Engineer: The binder covers an arginine-rich helical surface and a neighboring strand and acidic loop on a bacterial DUF2087 domain-containing protein.

The target sequence is MSELIDEFDGILRWPKKRSDKEIVVQWLSTKFDFDKKYSESEVNEIINQHHSFADIALLRRELISRKYMLRKDDGSQYWKIDQ

The starting minibinder is QSDLDKFLSIINERILKFAGDGKLVIIDEKEYNKIIELFAEAQEKLNHPELYDEEDDENPYEKLYYQELNVTYDDGKRKIFDMKDIVEEFLKNQ

Predicted complex (target, then binder):
């Protein structure tokens, strides 16, 4: 955990191991509130604040593909779901 | 019919479902090329598993699962296609 995630810099790198990918994306999901609707730019800003390797699109996709979040298919609205 | 052709056919069918008759669509070329690259990589891992470390990539299609394809239609509407859904459909048809 601490080797992947730092208090100030967030997710330090995109890990190679599948289990480590799940750890960092699950941690990232905790930065979003239930019962809130986000624009894509709001999602991007939260992701930007919680990682340090400059790949917002990767992490946004991971949140969607792992079903921590859903979105409208035009990208106009995102929301957190409870798996 | 190659596996790539089958995969691309699923993508094309989904894109065209929302296009009007004879209408043009704009796709993100970088995203499209990356998707093709990752599909070819996954196919190579499946065809030549002896050349790859299985412990690092349990699902050869894993990298595709986090890709998306942004499409803009000539009426100005945007649609984002999740590659996970498309890969899963492709695999069901195998």
């Amino acid at each position: 955990m601490s080797e992947l995630i730092d208090e100030f810099d967030g997710i330090l790198r995109w890990p190679k191991k599948r289990s480590d990918k799940e750890i960092v994306v699950q941690w990232l999901s905790t930065k979003f509130d239930f019962d809130k609707k986000y624009s894509e730019s709001e999602v991007n800003e939260i992701i930007n604040q919680h990682h340090s390797f400059a790949d917002i699109a990767l992490l946004r996709r991971e949140l969607i593909s792992r079903k921590y979040m859903l979105r409208k298919d035009d990208g106009s609205q995102y929301w957190k779901i409870d798996q | 019919q190659s596996d790539l052709d089958k995969f691309l056919s699923i993508i094309n069918e989904r894109i065209l479902k929302f296009a009007g008759d004879g209408k043009l669509v704009i796709i993100d070329e970088k995203e499209y090329n990356k998707i093709i690259e990752l599909f070819a990589e996954a196919q190579e891992k499946l065809n030549h598993p002896e050349l790859y470390d299985e412990e690092d990539d349990e699902n050869p299609y894993e990298k595709l699962y986090y890709q998306e394809l942004n499409v803009t239609y000539d009426d100005g509407k945007r649609k984002i296609f999740d590659m996970k859904d498309i890969v899963e459909e492709f695999l069901k048809n195998q």

Analyst: The structures and binding effects are all computed, so either could be mistaken.

Engineer: Binder Gln67 grazes target Arg61, while binder Glu68 rests against it and forms salt bridges with target Arg60 and Arg71. What's the effect of Q67R with E68D?

Analyst: Strongly negative in prediction, with no reliable binding pose. Aspartate may be too short for the bridges, or the added arginine may be repelled. The start remains the working design.

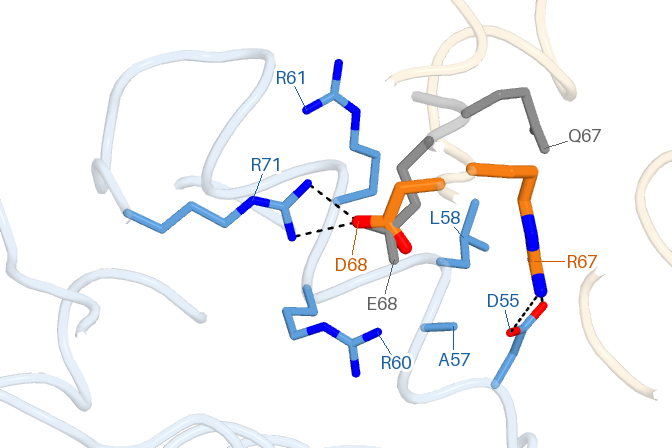
Q67R and E68D near target Arg60, Arg61 and Arg71, with old side chains gray, new ones orange and target residues blue. Only one of the repeated predictions is pictured each time, with dashes for its possible hydrogen bonds; the text counts only contacts that most of the models share.

Engineer: Binder Tyr66 lies against target Glu62 and makes a backbone hydrogen bond to target Arg61. How does Y66H change affinity?

Analyst: It is predicted to raise it greatly, so this becomes the working design. Histidine keeps those contacts, hydrogen-bonds to target Glu62 and Ser65, and nestles against target Ser65 and Arg66. Its compact ring, able to donate and accept hydrogen bonds, probably suits this polar patch.

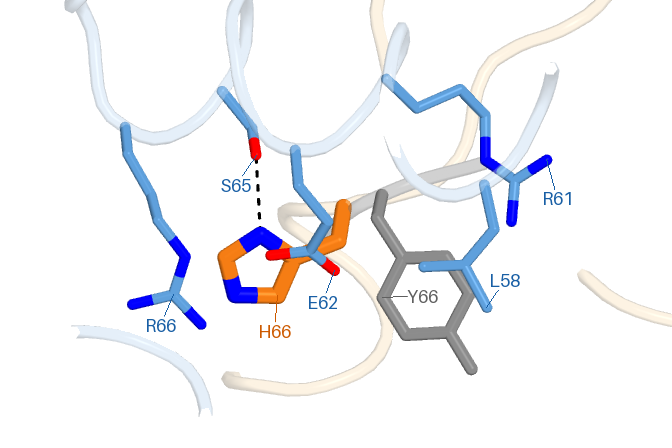
Y66H near target Arg61, Glu62, Ser65 and Arg66.

Engineer: Binder Phe18 has no stable target contact, and binder Arg78 bridges to target Glu40, near target Arg60. Does the F18D, R78K design bind less well than the working design?

Analyst: Yes, far less well in prediction. Binder Asp18 gains no contact, and the lysine loses the bridge, only brushing target Asp73 and Asp74. Its shorter reach may matter, or aspartate may destabilize the binder's first helix.

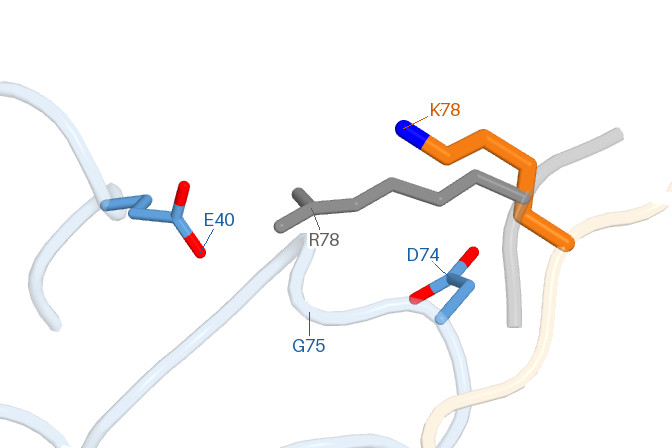
R78K near target Glu40, Asp74 and Gly75.

Engineer: Binder Gly20 and Glu88 lack lasting target contacts, while binder His66 holds the polar patch. Which way does binding move with G20K, H66Y and E88K?

Analyst: Sharply downward, as modelled. Neither lysine engages the target. Tyrosine keeps the packing and backbone bond but loses the hydrogen bonds to target Glu62 and Ser65. That probably hurts, though the added positive charge may too.

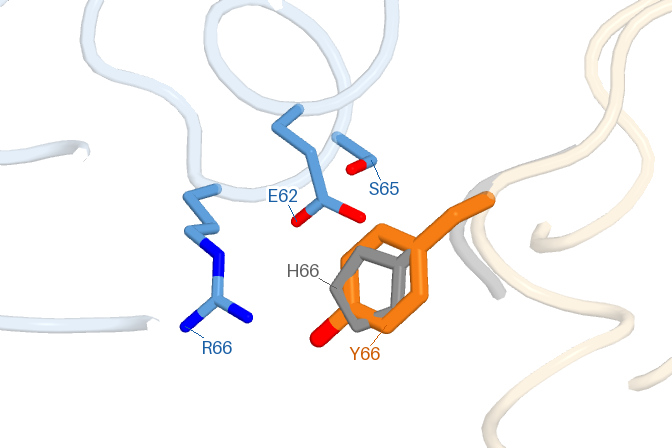
H66Y near target Glu62, Ser65 and Arg66.

Engineer: Binder Asp57 forms a salt bridge with target Arg18. True or false: D57E, together with H66Y at the polar patch, would boost affinity.

Analyst: False; predicted affinity goes down. The glutamate only skims target Arg18, and tyrosine loses the same hydrogen bonds. Binder Asp56 gains a hydrogen bond to that arginine's backbone and binder Glu62 a salt bridge to it, perhaps cushioning the loss.

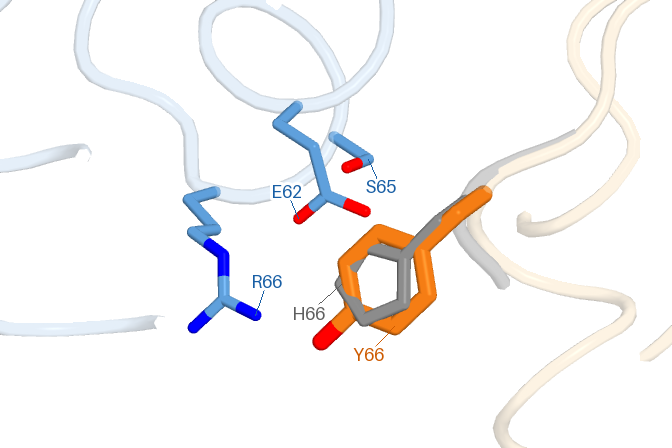
H66Y beside target Glu62, Ser65 and Arg66.

Engineer: Binder Asp82 bridges to target Arg71. What's the effect of D82T?

Analyst: Strongly negative, by computation. Neutral threonine hardly meets that arginine, and binder Lys79 stops packing against target Asp73. The lost charge pair is the likely cause.

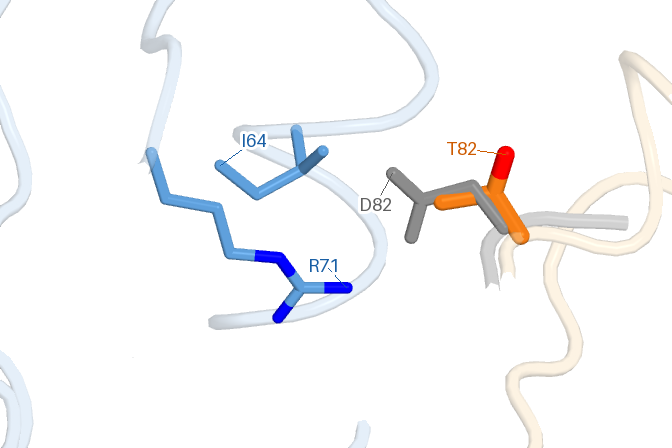
D82T near target Ile64 and Arg71.

Engineer: How does D82E, at that same bridge, change affinity?

Analyst: Predicted affinity stays about level, so the working design keeps Asp82. Glutamate preserves the bridge to target Arg71, suggesting that charge matters more than length here.

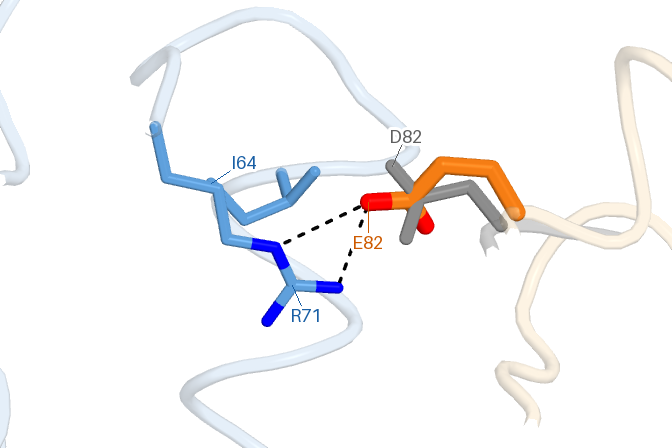
D82E near target Ile64 and Arg71.

Engineer: Ala42, in the binder's second helix, has no persistent target contact. Does the A42V design bind less well?

Analyst: Yes, it is expected to. Valine gains no contact, although binder Glu62 now bridges to target Arg18 and binder Arg78 hydrogen-bonds to the backbone of target Asp74. These gains don't explain the decline; branched valine may fit the helix poorly.

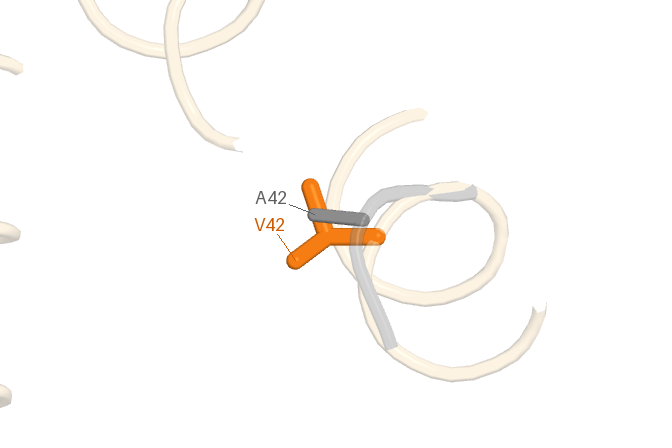
A42V, with no target residue close enough to draw.

Engineer: Binder Gln67, Glu68 and Asp82 between them touch target Arg60, Arg61 and Arg71. Which way does binding go with Q67D, E68Y and D82T?

Analyst: Steeply downward in prediction, without a dependable pose. Removing both bridging acids probably costs more than the new aspartate can restore.

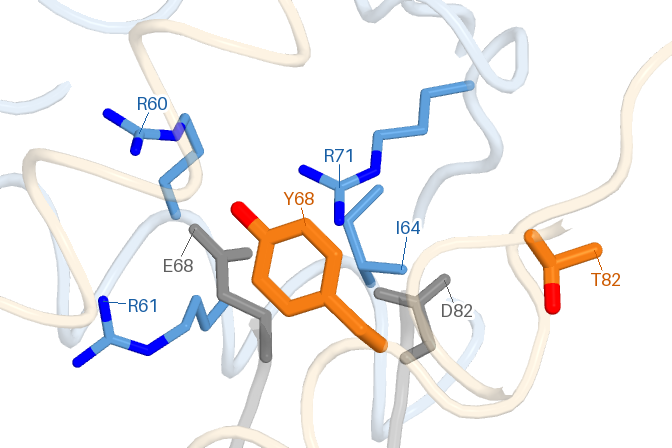
E68Y and D82T near target Arg60, Arg61 and Arg71.

Engineer: Glu62 of the working design makes no consistent target contact. True or false: E62D would boost affinity.

Analyst: False; computed affinity stays roughly level, and the glutamate is kept. Aspartate makes no lasting contact either and has the same charge, so the target probably sees little difference.

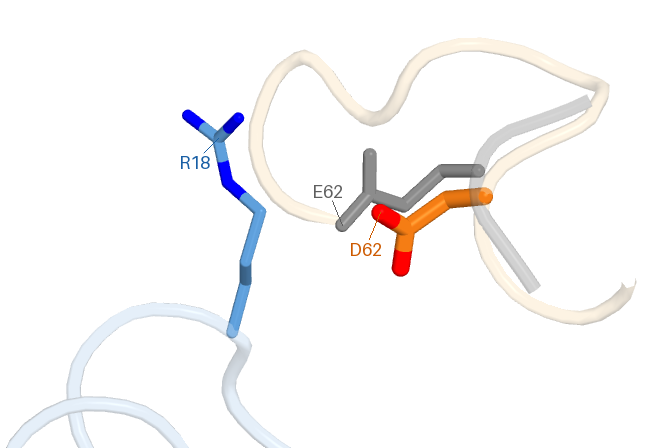
E62D near target Arg18.

Engineer: Binder Phe18 is off the interface, while binder Glu68 bridges to target Arg60 and Arg71. What's the effect of F18Y with E68Y?

Analyst: Very negative, as modelled, and the pose becomes uncertain. Tyrosine cannot supply the glutamate's charge, a plausible cause, though neither substitution is isolated.

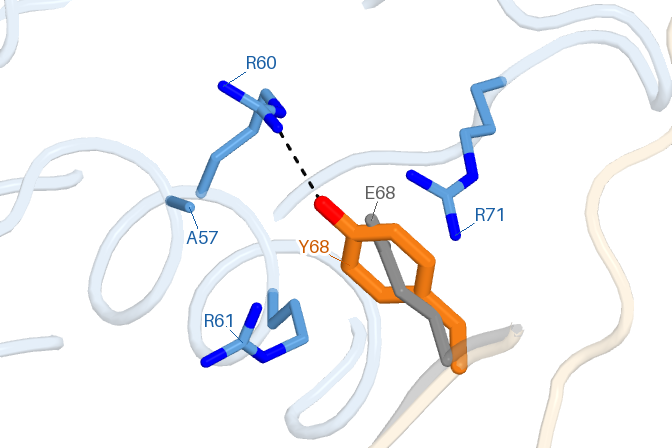
E68Y near target Arg60, Arg61 and Arg71.

Engineer: Binder Lys63 lacks a stable contact, binder Tyr65 grazes target Ser65, and binder Asp82 pairs with target Arg71. How do K63E, Y65L and D82E change affinity?

Analyst: They are predicted to raise it, and all three enter the working design. Binder Glu63 brushes target Lys21, the leucine still grazes target Ser65, and the bridge persists. Since D82E alone changes little, the gain probably involves the others, perhaps through more negative charge facing a basic surface.

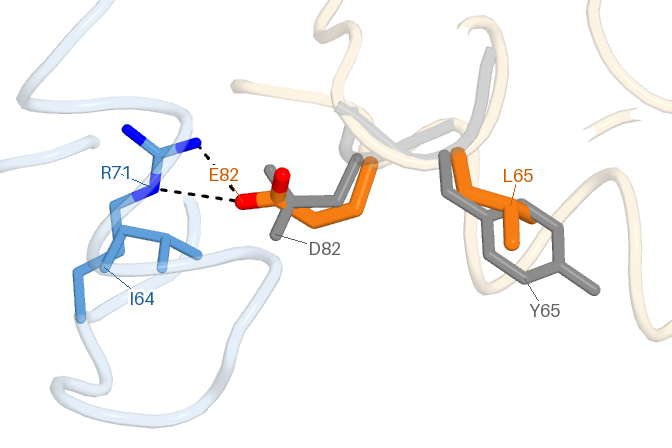
D82E and Y65L with target Ile64 and Arg71.

Engineer: Binder Asn59 lightly touches target Arg18, and binder Arg78 pairs with target Glu40. Does the N59G, R78N design bind less well?

Analyst: Yes, much less well in prediction, with no trustworthy pose. Asparagine cannot form the salt bridge, and glycine may loosen the binder's loop; either could contribute.

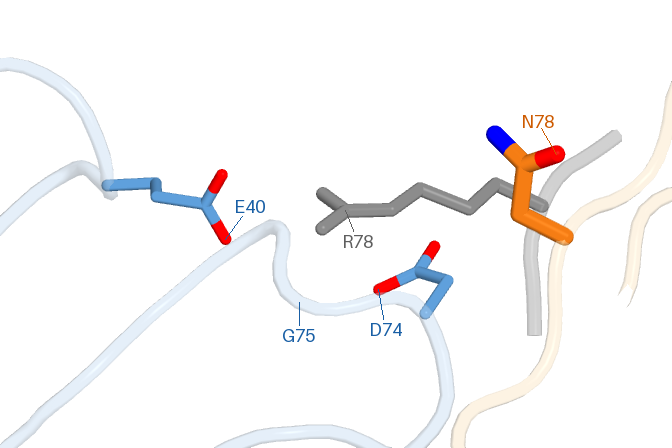
R78N near target Glu40, Asp74 and Gly75.

Engineer: Next to binder Arg78 and its bridge, binder Lys79 lies against target Asp73 and pairs with its charge. Which way do R78E and K79R move binding?

Analyst: Far downward, by computation, and no pose is convincing. The glutamate would face target Glu40, so repulsion is plausible, though the bulkier arginine may share the blame.

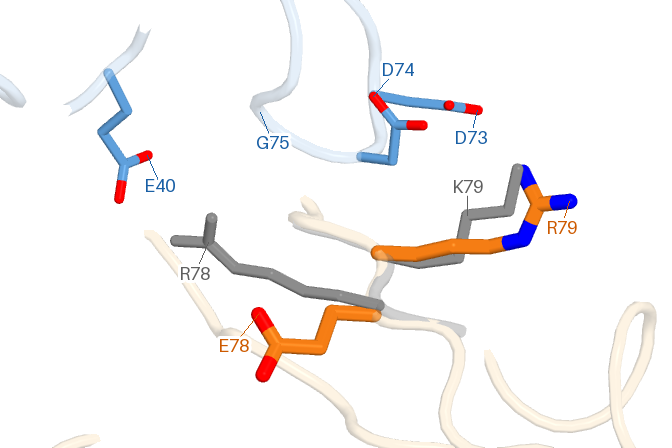
R78E and K79R laid onto the earlier design's pose, near target Glu40, Asp73 and Asp74.

Engineer: Binder Asn59 skims target Arg18, binder Glu62 now rests against it, and binder Lys79 holds target Asp73. True or false: N59D, E62L and K79R would boost affinity.

Analyst: False; predicted affinity falls sharply. The aspartate has no lasting contact, the leucine scarcely reaches target Arg18, and the arginine keeps the salt bridge to target Asp73 but loses the packing. A looser fit at either site may be responsible.

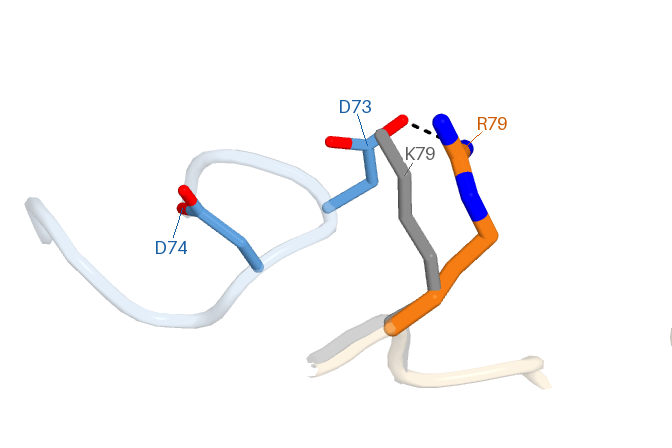
K79R near target Asp73 and Asp74.

Engineer: Neither Asp53, in a binder loop, nor Asp85, in its fourth helix, holds a target contact. What's the effect of D53E with D85E?

Analyst: Positive in prediction, so both join the working design. Neither glutamate engages the target, leaving the gain unexplained by contacts. Glutamate's greater preference for helices might help at binder position 85.

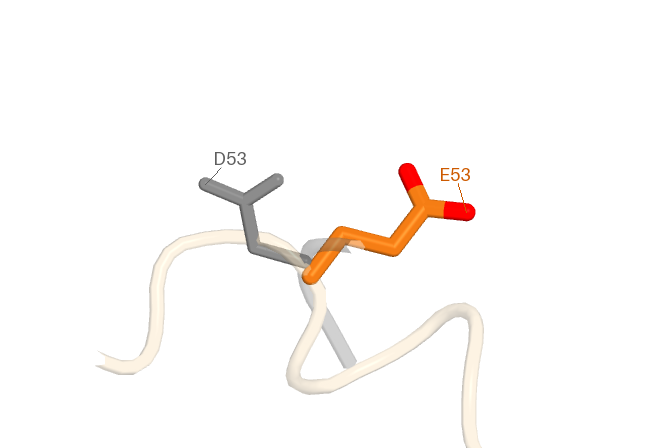
D53E, with no target residue close enough to draw.

Engineer: Binder Ile80 sits against target Arg71 and Asp74 and shares a backbone-to-backbone hydrogen bond with target Asp73. How does I80L change affinity?

Analyst: It is predicted to lower it greatly, leaving no reliable pose. Leucine is the same size, so shape probably matters: isoleucine branches nearer the backbone, which favors strands and may position that hydrogen bond.

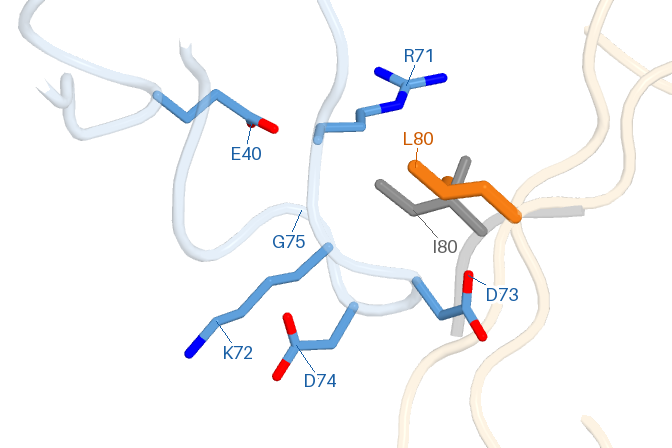
I80L near target Arg71, Asp73 and Asp74.

Engineer: Which design comes out best overall?

Analyst: The one carrying D53E, K63E, Y65L, Y66H, D82E and D85E. Its interface is confidently modelled, and its predicted binding is far better than the start's.

Its sequence is QSDLDKFLSIINERILKFAGDGKLVIIDEKEYNKIIELFAEAQEKLNHPELYEEEDDENPYEELLHQELNVTYDDGKRKIFEMKEIVEEFLKNQ

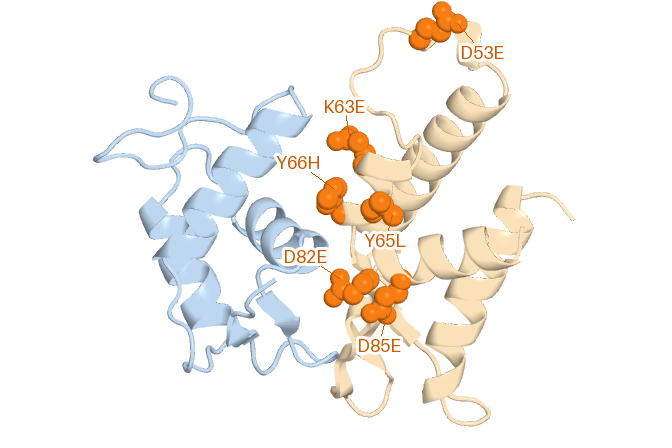
The final complex, with the target pale blue, the binder pale orange and side chains that differ from the start as orange spheres.

Engineer: What does this target want from a binder?

Analyst: The predictions favor acids facing its arginines: binder Glu68 at target Arg60 and Arg71, either acid at binder position 82 for target Arg71, and binder Asp57 at target Arg18. They favor binder Arg78 and Lys79 opposite target Glu40 and Asp73. Of these, only position 82 is varied alone, so the other preferences are less certain.

They also favor binder His66 for hydrogen bonds to target Glu62 and Ser65, and binder Ile80 for its fit along the target's strand and loop. They argue against removing those charge pairs, restoring Tyr66 in the binder, or assuming that a modest substitution such as I80L or A42V is harmless.